Biochemist: How does an antibody grip a site that mixes a helix rich in polar and charged side chains with loops bearing hydrophobic ones? The target is an RNase H type-1 domain-containing protein from Phytophthora, possibly just one domain of it, and the binder is an Fv.

Target sequence: MRRAVAVVEKALATPWVLRTDGIVATPTRYLLFFDGGSRGNPGPGGSGAVIVALGSTVVDCRVCWVASMSYAAKKTTNNVAENMGLLTGLRACQQHKWGPVHVVGDSQVIIRQQKSRIPPKATHLKSLYWQSRRLADQVRILSWQHHLRAFNTAADSLANVAMDSKHSIQQDPNVFPSAKWKETLAKAANDLAHWRENNPDEAPSGAGADPV

Starting Fv: VH: EVQLQESGPSLVKPSQTLSLTCSVTGDSGSIVRWSWIRKFPGNKLEYMGYILLKEIPSYHPSLKSRISITRDTSKNQYYLQLNSVTTEDTATYYCARGRGQYWGQGTSVTVSS VL: DIVLTQSPATLSVTPGDSVSLSCRASQSVDSALHWYQQKSHESPRLLIKYASTRVSGIPSRFSGSGSGTDFTLSINSVETEDFGMYFCQQIGAYTATFGGGTKLEIK

Predicted starting complex, target first:
């Protein structure tokens, strides 16, 4: 856990390198995809989060954050790991002042709990729920949506990479692009396209911007 | 209203490359995925692949070695290129919005000597 | 590849009959299944998305049900304009696939 925290804090400590290439000039809101899992359930866990900056037009979008977080604890369940993915994503949004946020996950339970503001009954999940709730209220959530697993693949991939490598990393993938982000970014583009196709009334800017 | 119109040759010789164009009108910029789908004689449909707004293509594995899907945003056009065709590529070819939300009218292509 | 098996291959009915068309997947696609209609000399038209959600403008006599591997398209009181081909499509795997189709024809 200390290595994971140090990597997160180092990534956040370098956010101010100015890059004009691939930056959304006027982001108006953000889209967070999250997931998590464990080997064995329970077992060693991992979580993933992907944050997309959304601008005024459909083309004006960019993945601005990826998180791949490893948890060595052998008691990690899928539910714990998924909650940690949400928490990791919301914490990044709060720290970078990214808001307001659409949230997407493939856990119907977590999405329902947050939408209804009804905490889980399990004691070990209540703390994660309240931490996420506080951050969500701070960043302002535009929506909570459940997507099928087939349409939440980038976050799933990040969770699996973390579990397999046992390493945690969070960063802007455009500041230091590497071969390992290429496949994740392709999956994120597909997940984003699916979200846009299922949210045609979500307001890109401009008069007459009705979805077809 | 979004309109999709396929165009290209109706006859192609075996071993040649099939090139088709999808021309799009009426799109206000909200479409993020464009697909190519074909229908064989006997009513079998095959999803060939798509291209995303960020020009990221994805292809059916059986076609991967000989298919290319590209776009030209300045012309609002999407292209299918299928190399080394055989008579088994005879089909009606459609472009579609998304994975099939809306289909063009289709263009019939025969592969024959 | 996920194989979709549609049955029956042909269904002959009289207008006014109610019918059910089946689509079975070789492995679970959750609810990621669409239904299309293709009439003679027309392009396919999306009827039902995500197993059960009717697309805007589609008559209420069309409905879809099922999840996992077994899916059904129902047409309550078939009308003359309903005759043609019906296809299911799964989008729950990396490669989308179609079923072989069911021909709905007049008896």
């Amino acid at each position: 856990m200390r290595r994971a925290v140090a990597v997160v804090e180092k990534a956040l400590a370098t956010p101010w390198v100015l890059r004009t290439d691939g930056i959304v000039a006027t982001p108006t809101r953000y889209l967070l995809f999250f997931d998590g899992g464990s080997r064995g359930n329970p077992g060693p866990g991992g979580s993933g989060a992907v944050i997309v900056a959304l601008g005024s037009t459909v083309v004006d979008c960019r993945v601005c954050w990826v998180a791949s977080m490893s948890y060595a604890a052998k008691k990690t369940t899928n539910n714990v790991a998924e909650n940690m993915g949400l928490l990791t994503g919301l914490r990044a949004c709060q720290q970078h002042k990214w808001g307001p946020v659409h949230v997407v996950g493939d856990s119907q339970v977590i999405i329902r709990q947050q939408k209804s503001r009804i905490p889980p009954k399990a004691t070990h999940l209540k703390s994660l729920y309240w931490q996420s709730r506080r951050l969500a209220d701070q960043v302002r959530i535009l929506s909570w949506q459940h997507h099928l697993r087939a349409f939440n693949t980038a976050a799933d991939s990040l969770a699996n990479v973390a579990m397999d490598s046992k390493h945690s990393i969070q960063q802007d993938p455009n500041v230091f692009p590497s071969a390992k982000w290429k496949e994740t970014l392709a999956k994120a583009a597909n997940d984003l396209a699916h979200w846009r196709e299922n949210n045609p009334d979500e307001a890109p800017s401009g008069a007459g911007a009705d979805p077809v | 209203e979004v309109q999709l119109q396929e165009s290209g040759p109706s006859l192609v010789k075996p071993s040649q490359t099939l090139s088709l164009t999808c021309s799009v009108t009426g799109d206000s910029g909200s479409i993020v995925r464009w697909s190519w789908i074909r229908k064989f004689p006997g009513n079998k449909l095959e999803y060939m692949g798509y291209i995303l707004l960020k020009e990221i293509p994805s292809y059916h594995p059986s076609l991967k070695s000989r298919i290319s899907i590209t776009r030209d945003t300045s012309k609002n056009q999407y292209y299918l290129q299928l190399n080394s065709v055989t008579t088994e590529d005879t089909a009606t070819y459609y472009c579609a919005r998304g994975r099939g939300q809306y289909w063009g009218q289709g263009t019939s292509v025969t592969v024959s000597s | 590849d996920i194989v979709l098996t549609q049955s029956p291959a042909t269904l002959s009915v009289t207008p006014g009959d109610s019918v059910s068309l089946s689509c079975r997947a070789s492995q679970s696609v959750d609810s990621a299944l669409h239904w299309y209609q293709q009439k003679s000399h027309e392009s396919p038209r999306l009827l039902i998305k995500y197993a059960s959600t009717r697309v805007s403008g589609i008559p209420s006599r069309f409905s879809g049900s099922g999840s996992g591997t077994d899916f059904t398209l129902s047409i309550n009181s078939v009308e003359t304009e309903d005759f043609g081909m019906y296809f299911c499509q799964q989008i729950g795997a990396y490669t989308a696939t179609f079923g072989g189709g069911t021909k709905l024809e007049i008896k």

Structural biologist: It has to replace the water around the polar groups with well-placed partners while covering the greasy ones. The structures and binding effects here are all model predictions, not experimental findings. Numbering runs sequentially along each chain.

At the start, heavy-chain R33 and Y50 hydrogen-bond to the target's N190, and R33 forms a salt bridge with E197. Light-chain Y50 bonds to the target's N198, and light-chain I91 rests against its F151.

Biochemist: Take L to G at heavy-chain position 53, Q to H at heavy-chain 101 and A to V at light-chain 32. What is that likely to do to binding?

Structural biologist: Likely diminish it greatly. L53 lies against the target's V58 and V59, Q101 grazes E197, and A32 grazes L148 and F151. Glycine gives up a hydrophobic contact, but the mutant has no reliable pose, so I can't single out a cause.

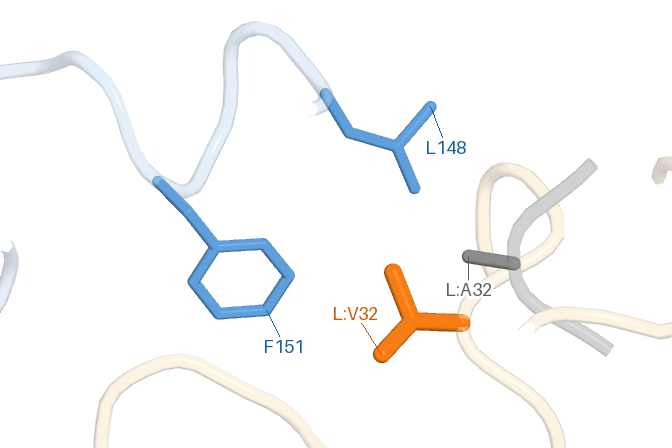
A to V at light-chain position 32 near target L148 and F151, with the old side chain gray, the new one orange and target residues blue. These views use one predicted model apiece and draw its polar contacts as dashes; the discussion ignores those that don't recur across predictions.

Biochemist: Is R to H at heavy-chain position 33, with Q to H at heavy-chain 101 and A to S at light-chain 93, predicted to strengthen or weaken binding?

Structural biologist: Predicted to weaken it sharply. Histidine is shorter than arginine and mostly neutral, so it may not preserve the links to the target's N190 and E197. A93 has no steady contact to lose. The mutant's placement is too uncertain to say more.

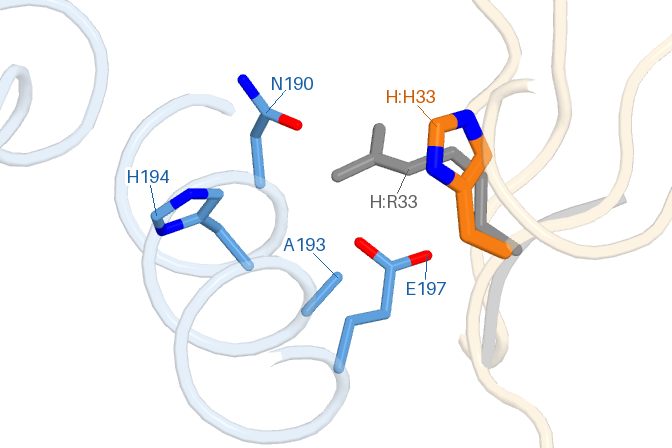
R to H at heavy-chain position 33, laid onto the earlier pose, near target N190, A193, H194 and E197.

Biochemist: The same heavy-chain pair, R to H at 33 and Q to H at 101, with G to D at light-chain position 92: good idea or bad idea?

Structural biologist: Bad idea by the prediction; binding drops steeply. G92 only brushes the target's A150, and aspartate adds charge there. Again no dependable pose emerges, which casts suspicion on the shared heavy-chain pair without separating its members.

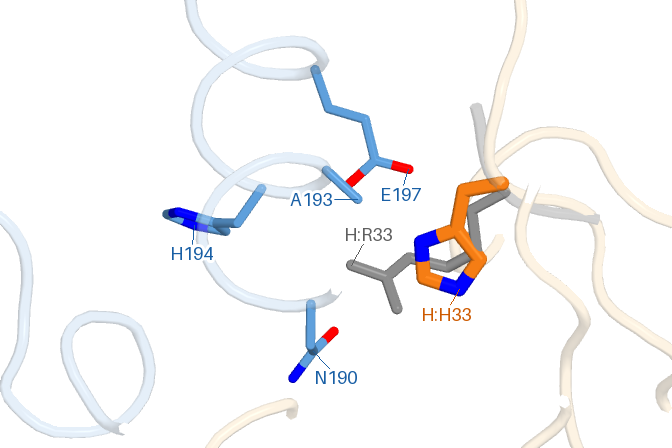
R to H at heavy-chain position 33, overlaid on the earlier pose, with target N190, A193, H194 and E197.

Biochemist: Can a heavy-chain mutant with I to W at position 56, R to F at 97 and Q to Y at 101 out-bind the incumbent, our best design so far?

Structural biologist: No, it is predicted to fall far short. I56 sits on the target's A186, R97 has no steady partner, and Q101 skims E197. The aromatic rings may be hard to accommodate, but there is no trustworthy pose to check.

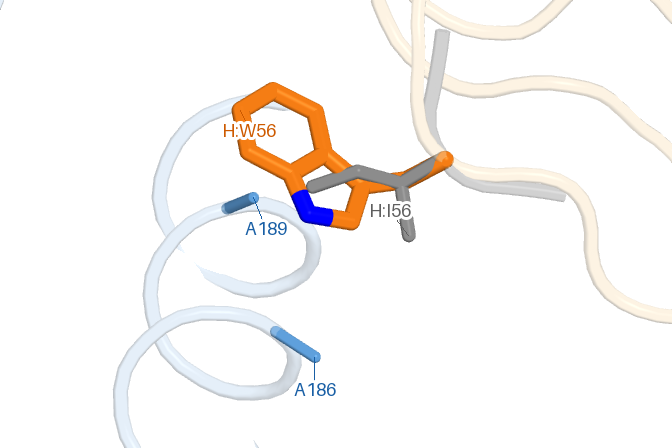
I to W at heavy-chain position 56, laid onto the earlier pose, near target A186 and A189.

Biochemist: What are G to F at position 29, R to G at 97 and G to E at 98, all heavy-chain, likely to do?

Structural biologist: Likely diminish binding severely. G29 lightly touches the target's V58, and G98 its E197. Glutamate could repel E197, and replacing glycines restricts loop shapes. Both are guesses, since the mutant finds no clear placement.

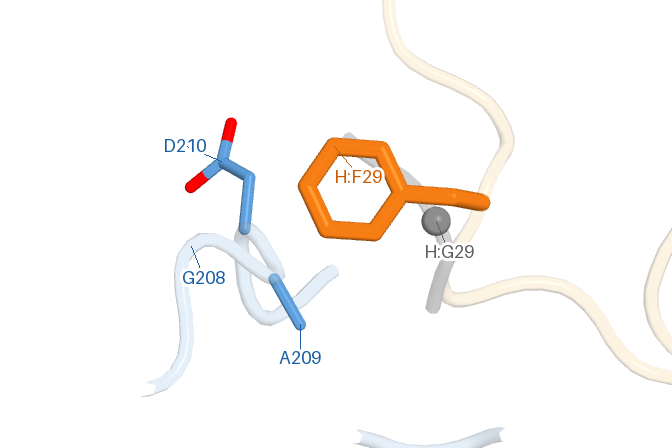
G to F at heavy-chain position 29, with target G208, A209 and D210.

Biochemist: Is G to Y at heavy-chain position 29, alone, predicted to strengthen or weaken binding?

Structural biologist: Predicted to weaken it greatly, again without a credible pose. This time the substitution is isolated. Together with the phenylalanine mutant, it suggests that this spot in CDR-H1, beside the target's V58, lacks room for a ring or needs glycine's flexibility.

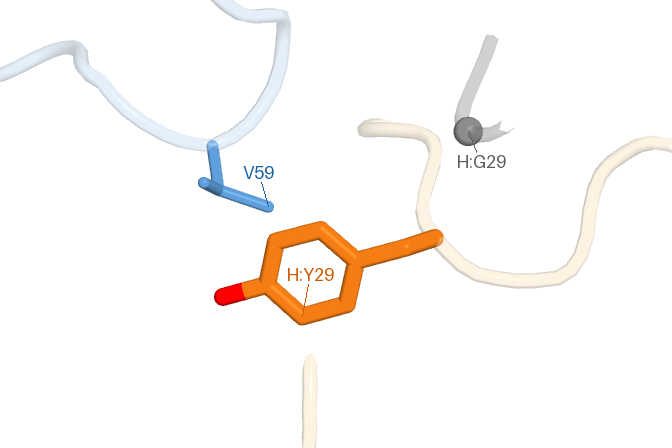
G to Y at heavy-chain position 29, laid onto the earlier pose, near target V59.

Biochemist: R to T at heavy-chain position 33: good idea or bad?

Structural biologist: Bad, in the model; binding falls a long way and the pose becomes uncertain. Threonine is uncharged and probably too short to span the target's N190 and E197 as arginine does. I infer that this position helps anchor the Fv to the helix.

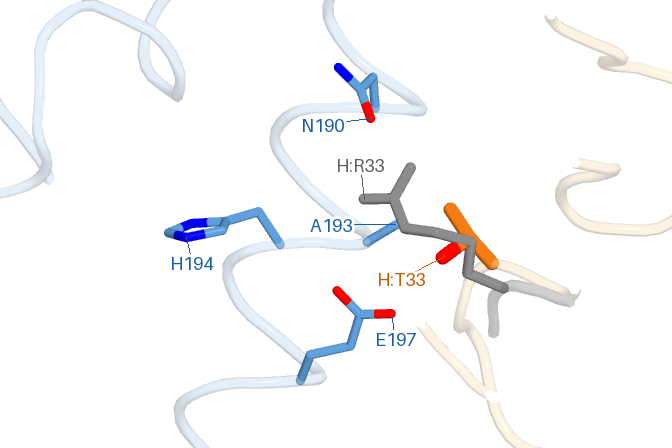
R to T at heavy-chain position 33, laid onto the earlier pose, near target N190, A193, H194 and E197.

Biochemist: Can V to I at heavy-chain position 32, Q to R at heavy-chain 101 and Y to T at light-chain 50 beat the incumbent?

Structural biologist: No, predicted binding is far weaker. V32 nestles against the target's A193, R196 and E197, while light-chain Y50 both leans on and bonds to N198. Threonine probably can't reach that far, and any attraction between R101 and E197 isn't enough. With no settled pose, the blame stays shared.

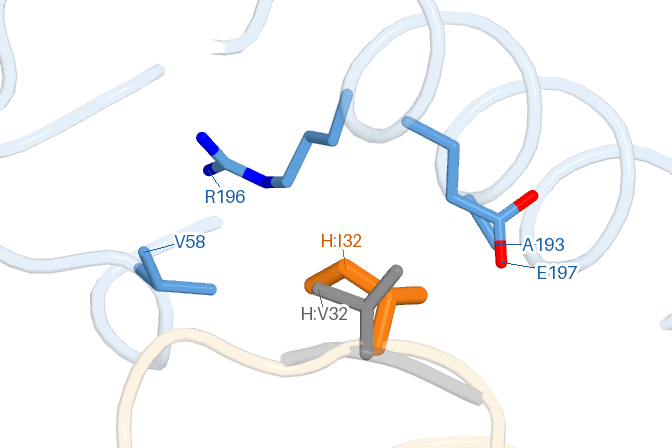
V to I at heavy-chain position 32, laid onto the earlier pose, near target V58, A193, R196 and E197.

Biochemist: What is V to K at light-chain position 29 likely to do?

Structural biologist: Likely enhance binding, and this mutant becomes the incumbent. Neither valine nor lysine makes steady contact with the target. The pose shifts, though, and in CDR-L3 the backbone of A93 now hydrogen-bonds to the target's N190, while Y94 packs against that same residue. The effect looks indirect, and the contacts don't explain how lysine causes it.

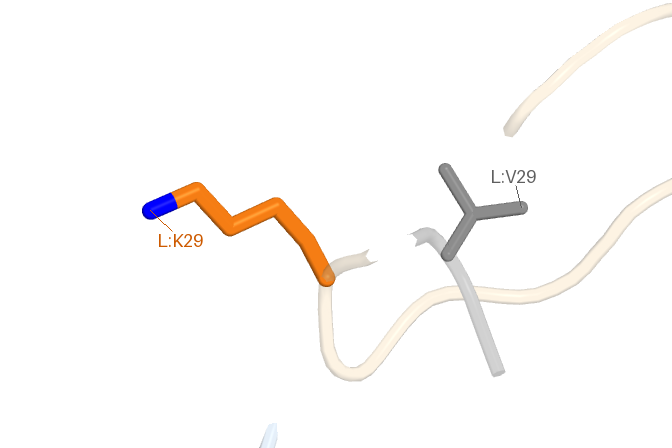
V to K at light-chain position 29, with the old binder laid onto the new pose and no target residue close enough to draw.

Biochemist: On that background, are Q to H at heavy-chain position 101, G to D at light-chain 92 and A to S at light-chain 93 predicted to strengthen or weaken binding?

Structural biologist: Predicted to strengthen it, so all three are carried forward. S93 keeps the backbone bond to the target's N190 and adds a hydrogen bond to the backbone of A150, as a small hydroxyl-bearing side chain can. D92 only skims A150 and F151, and H101 loses glutamine's faint contacts with E197 and V212. Serine is a plausible contributor, but it isn't isolated. Each of these substitutions also appears in an earlier, poorly ranked mutant, so context seems to matter.

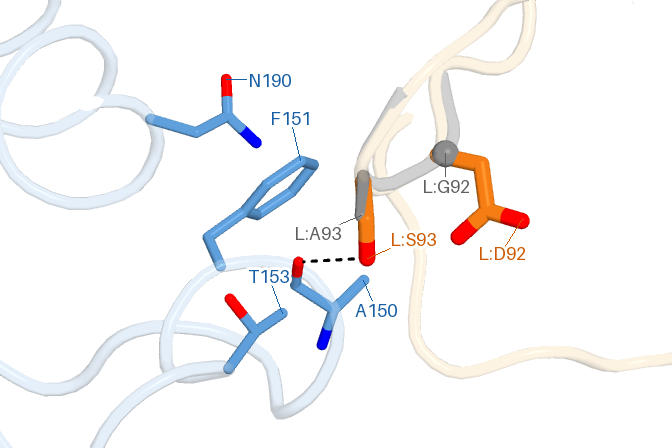
A to S at light-chain position 93 and G to D at light-chain 92, near target A150, F151, T153 and N190.

Biochemist: V to I at heavy-chain position 32, L to I at heavy-chain 52 and Y to I at light-chain 94: good idea or bad?

Structural biologist: Bad, as modelled; affinity drops markedly. The pose moves, and I32 trades the target's V58 and E197 for L192, keeping A193 and R196. I52 adds A193 to its contacts with A189 and N190. Heavy-chain H101 gains packing on E197, and light-chain Y50 on H194. But I94 loses tyrosine's contact with N190, and light-chain S93 loses its bond to A150. The new packing apparently doesn't repay the losses.

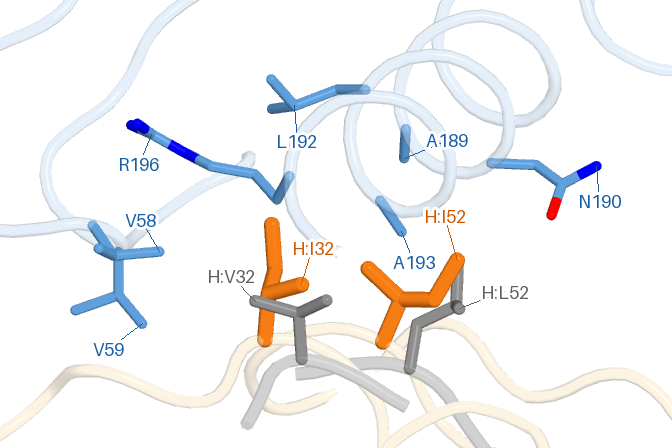
V to I at heavy-chain position 32 and L to I at heavy-chain 52, near target A189, N190, L192, A193 and R196.

Biochemist: Can I to L at heavy-chain position 56, Y to S at light-chain 50 and S to W at light-chain 93 out-bind the incumbent?

Structural biologist: No, it falls well short in the prediction, with no convincing pose. In the incumbent, light-chain Y50 bonds to the target's H194 and N198, and S93 links A150 and N190. Serine at 50 probably loses the reach, tryptophan at 93 may crowd its neighbours, and leucine changes the shape facing A186. Any of these could matter.

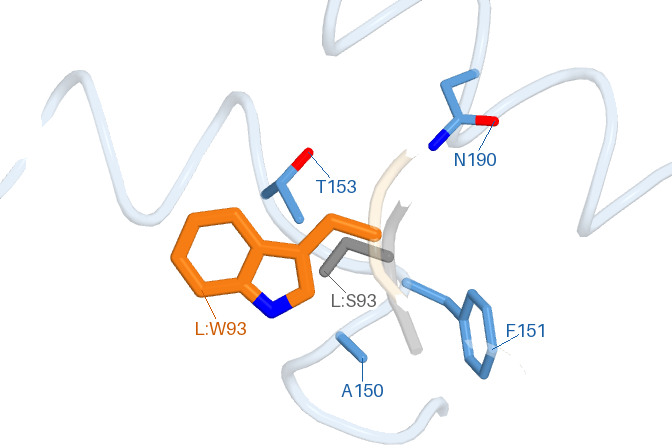
S to W at light-chain position 93, near target A150, F151, T153 and N190.

Biochemist: What is R to H at heavy-chain position 33 likely to do by itself?

Structural biologist: Likely diminish binding substantially. Histidine still touches the target's E197, but the salt bridge and the bond to N190 disappear. As the pose shifts, heavy-chain Y50 also lets go of N190, V32 of R196, and L53 of V59. Here the shorter side chain seems unable to hold that network together.

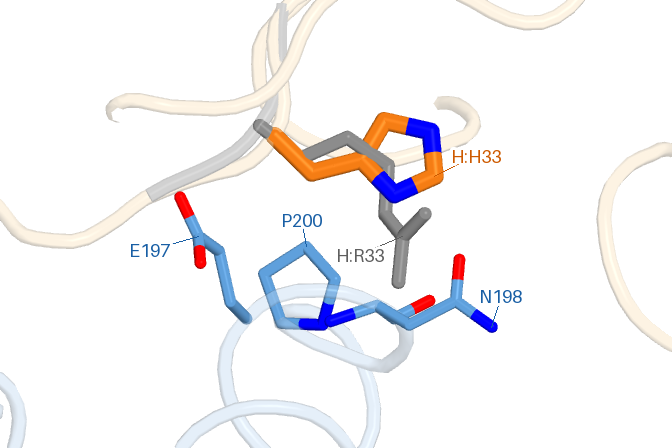
R to H at heavy-chain position 33, with the old binder laid onto the new pose, near target E197, N198 and P200.

Biochemist: Is R to H at heavy-chain position 33, joined by L to G at heavy-chain 53 and A to V at light-chain 32, predicted to strengthen or weaken binding?

Structural biologist: Predicted to strengthen it, giving a new incumbent. In a shifted pose, H33 hydrogen-bonds to the target's N190 and E197, packs against A193 and E197, and makes a backbone hydrogen bond with E197. G53 gives up V58 and V59, while light-chain V32 packs on F151, which alanine only brushes. Heavy-chain I31 gains C61 and L192, and H101 gains E197, though heavy-chain V32 loses A193.

Perhaps removing leucine lets the Fv settle where histidine can reach both partners, with light-chain valine supporting it. Their separate roles are unresolved: histidine alone is predicted to hurt, and the other two appear in the poorly ranked first mutant.

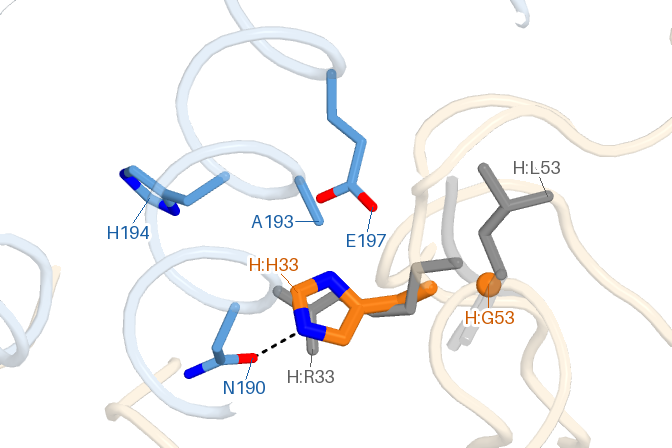
R to H at heavy-chain position 33 and L to G at heavy-chain 53, with the old binder laid onto the new pose, near target N190, A193, H194 and E197.

Biochemist: Y to W at heavy-chain position 102: good idea or bad?

Structural biologist: Neither, really. Predicted binding holds about steady, and the incumbent stays. Neither ring makes a lasting target contact, which probably explains the indifference.

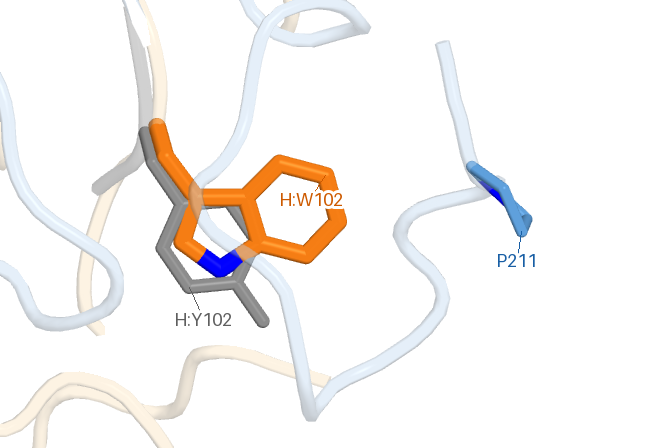
Y to W at heavy-chain position 102, near target P211.

Biochemist: Which design is best overall?

Structural biologist: The one carrying heavy-chain H33, G53 and H101 with light-chain K29, V32, D92 and S93. Its predicted binding is far better than the starting design's, and its interface is modelled with confidence.

Final Fv: VH: EVQLQESGPSLVKPSQTLSLTCSVTGDSGSIVHWSWIRKFPGNKLEYMGYILGKEIPSYHPSLKSRISITRDTSKNQYYLQLNSVTTEDTATYYCARGRGHYWGQGTSVTVSS VL: DIVLTQSPATLSVTPGDSVSLSCRASQSKDSVLHWYQQKSHESPRLLIKYASTRVSGIPSRFSGSGSGTDFTLSINSVETEDFGMYFCQQIDSYTATFGGGTKLEIK

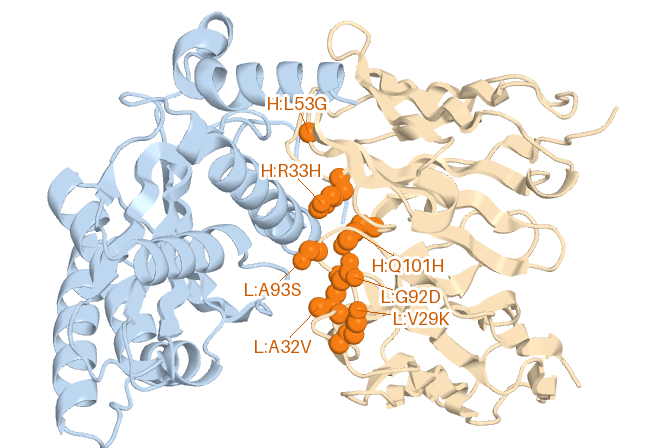
The final complex, with the target pale blue, the binder pale orange and side chains that differ from the start as orange spheres.

Biochemist: So what does this target want from a binder?

Structural biologist: The predictions favor hydrogen-bonding partners along its helix. Heavy-chain 33 needs to engage both N190 and E197, with arginine or, given suitable accompanying substitutions, histidine. Light-chain Y50 reaches H194 and N198, heavy-chain H101 also bonds to N198, and the small, polar light-chain S93 ties N190 to the A150 loop.

Around these, the favored design uses aliphatic side chains: light-chain V32 and I91 on F151, heavy-chain I31 on C61 and L192, and heavy-chain V32, L52 and I56 along the helix. Heavy-chain R97 forms a salt bridge with the target's D210, although heavy-chain D27 puts a like charge nearby.

The predictions argue against an aromatic ring at heavy-chain 29, and against threonine or an unaccompanied histidine at heavy-chain 33. Shrinking light-chain Y50 or putting tryptophan at light-chain 93 also looks risky, though that evidence comes only from combined substitutions.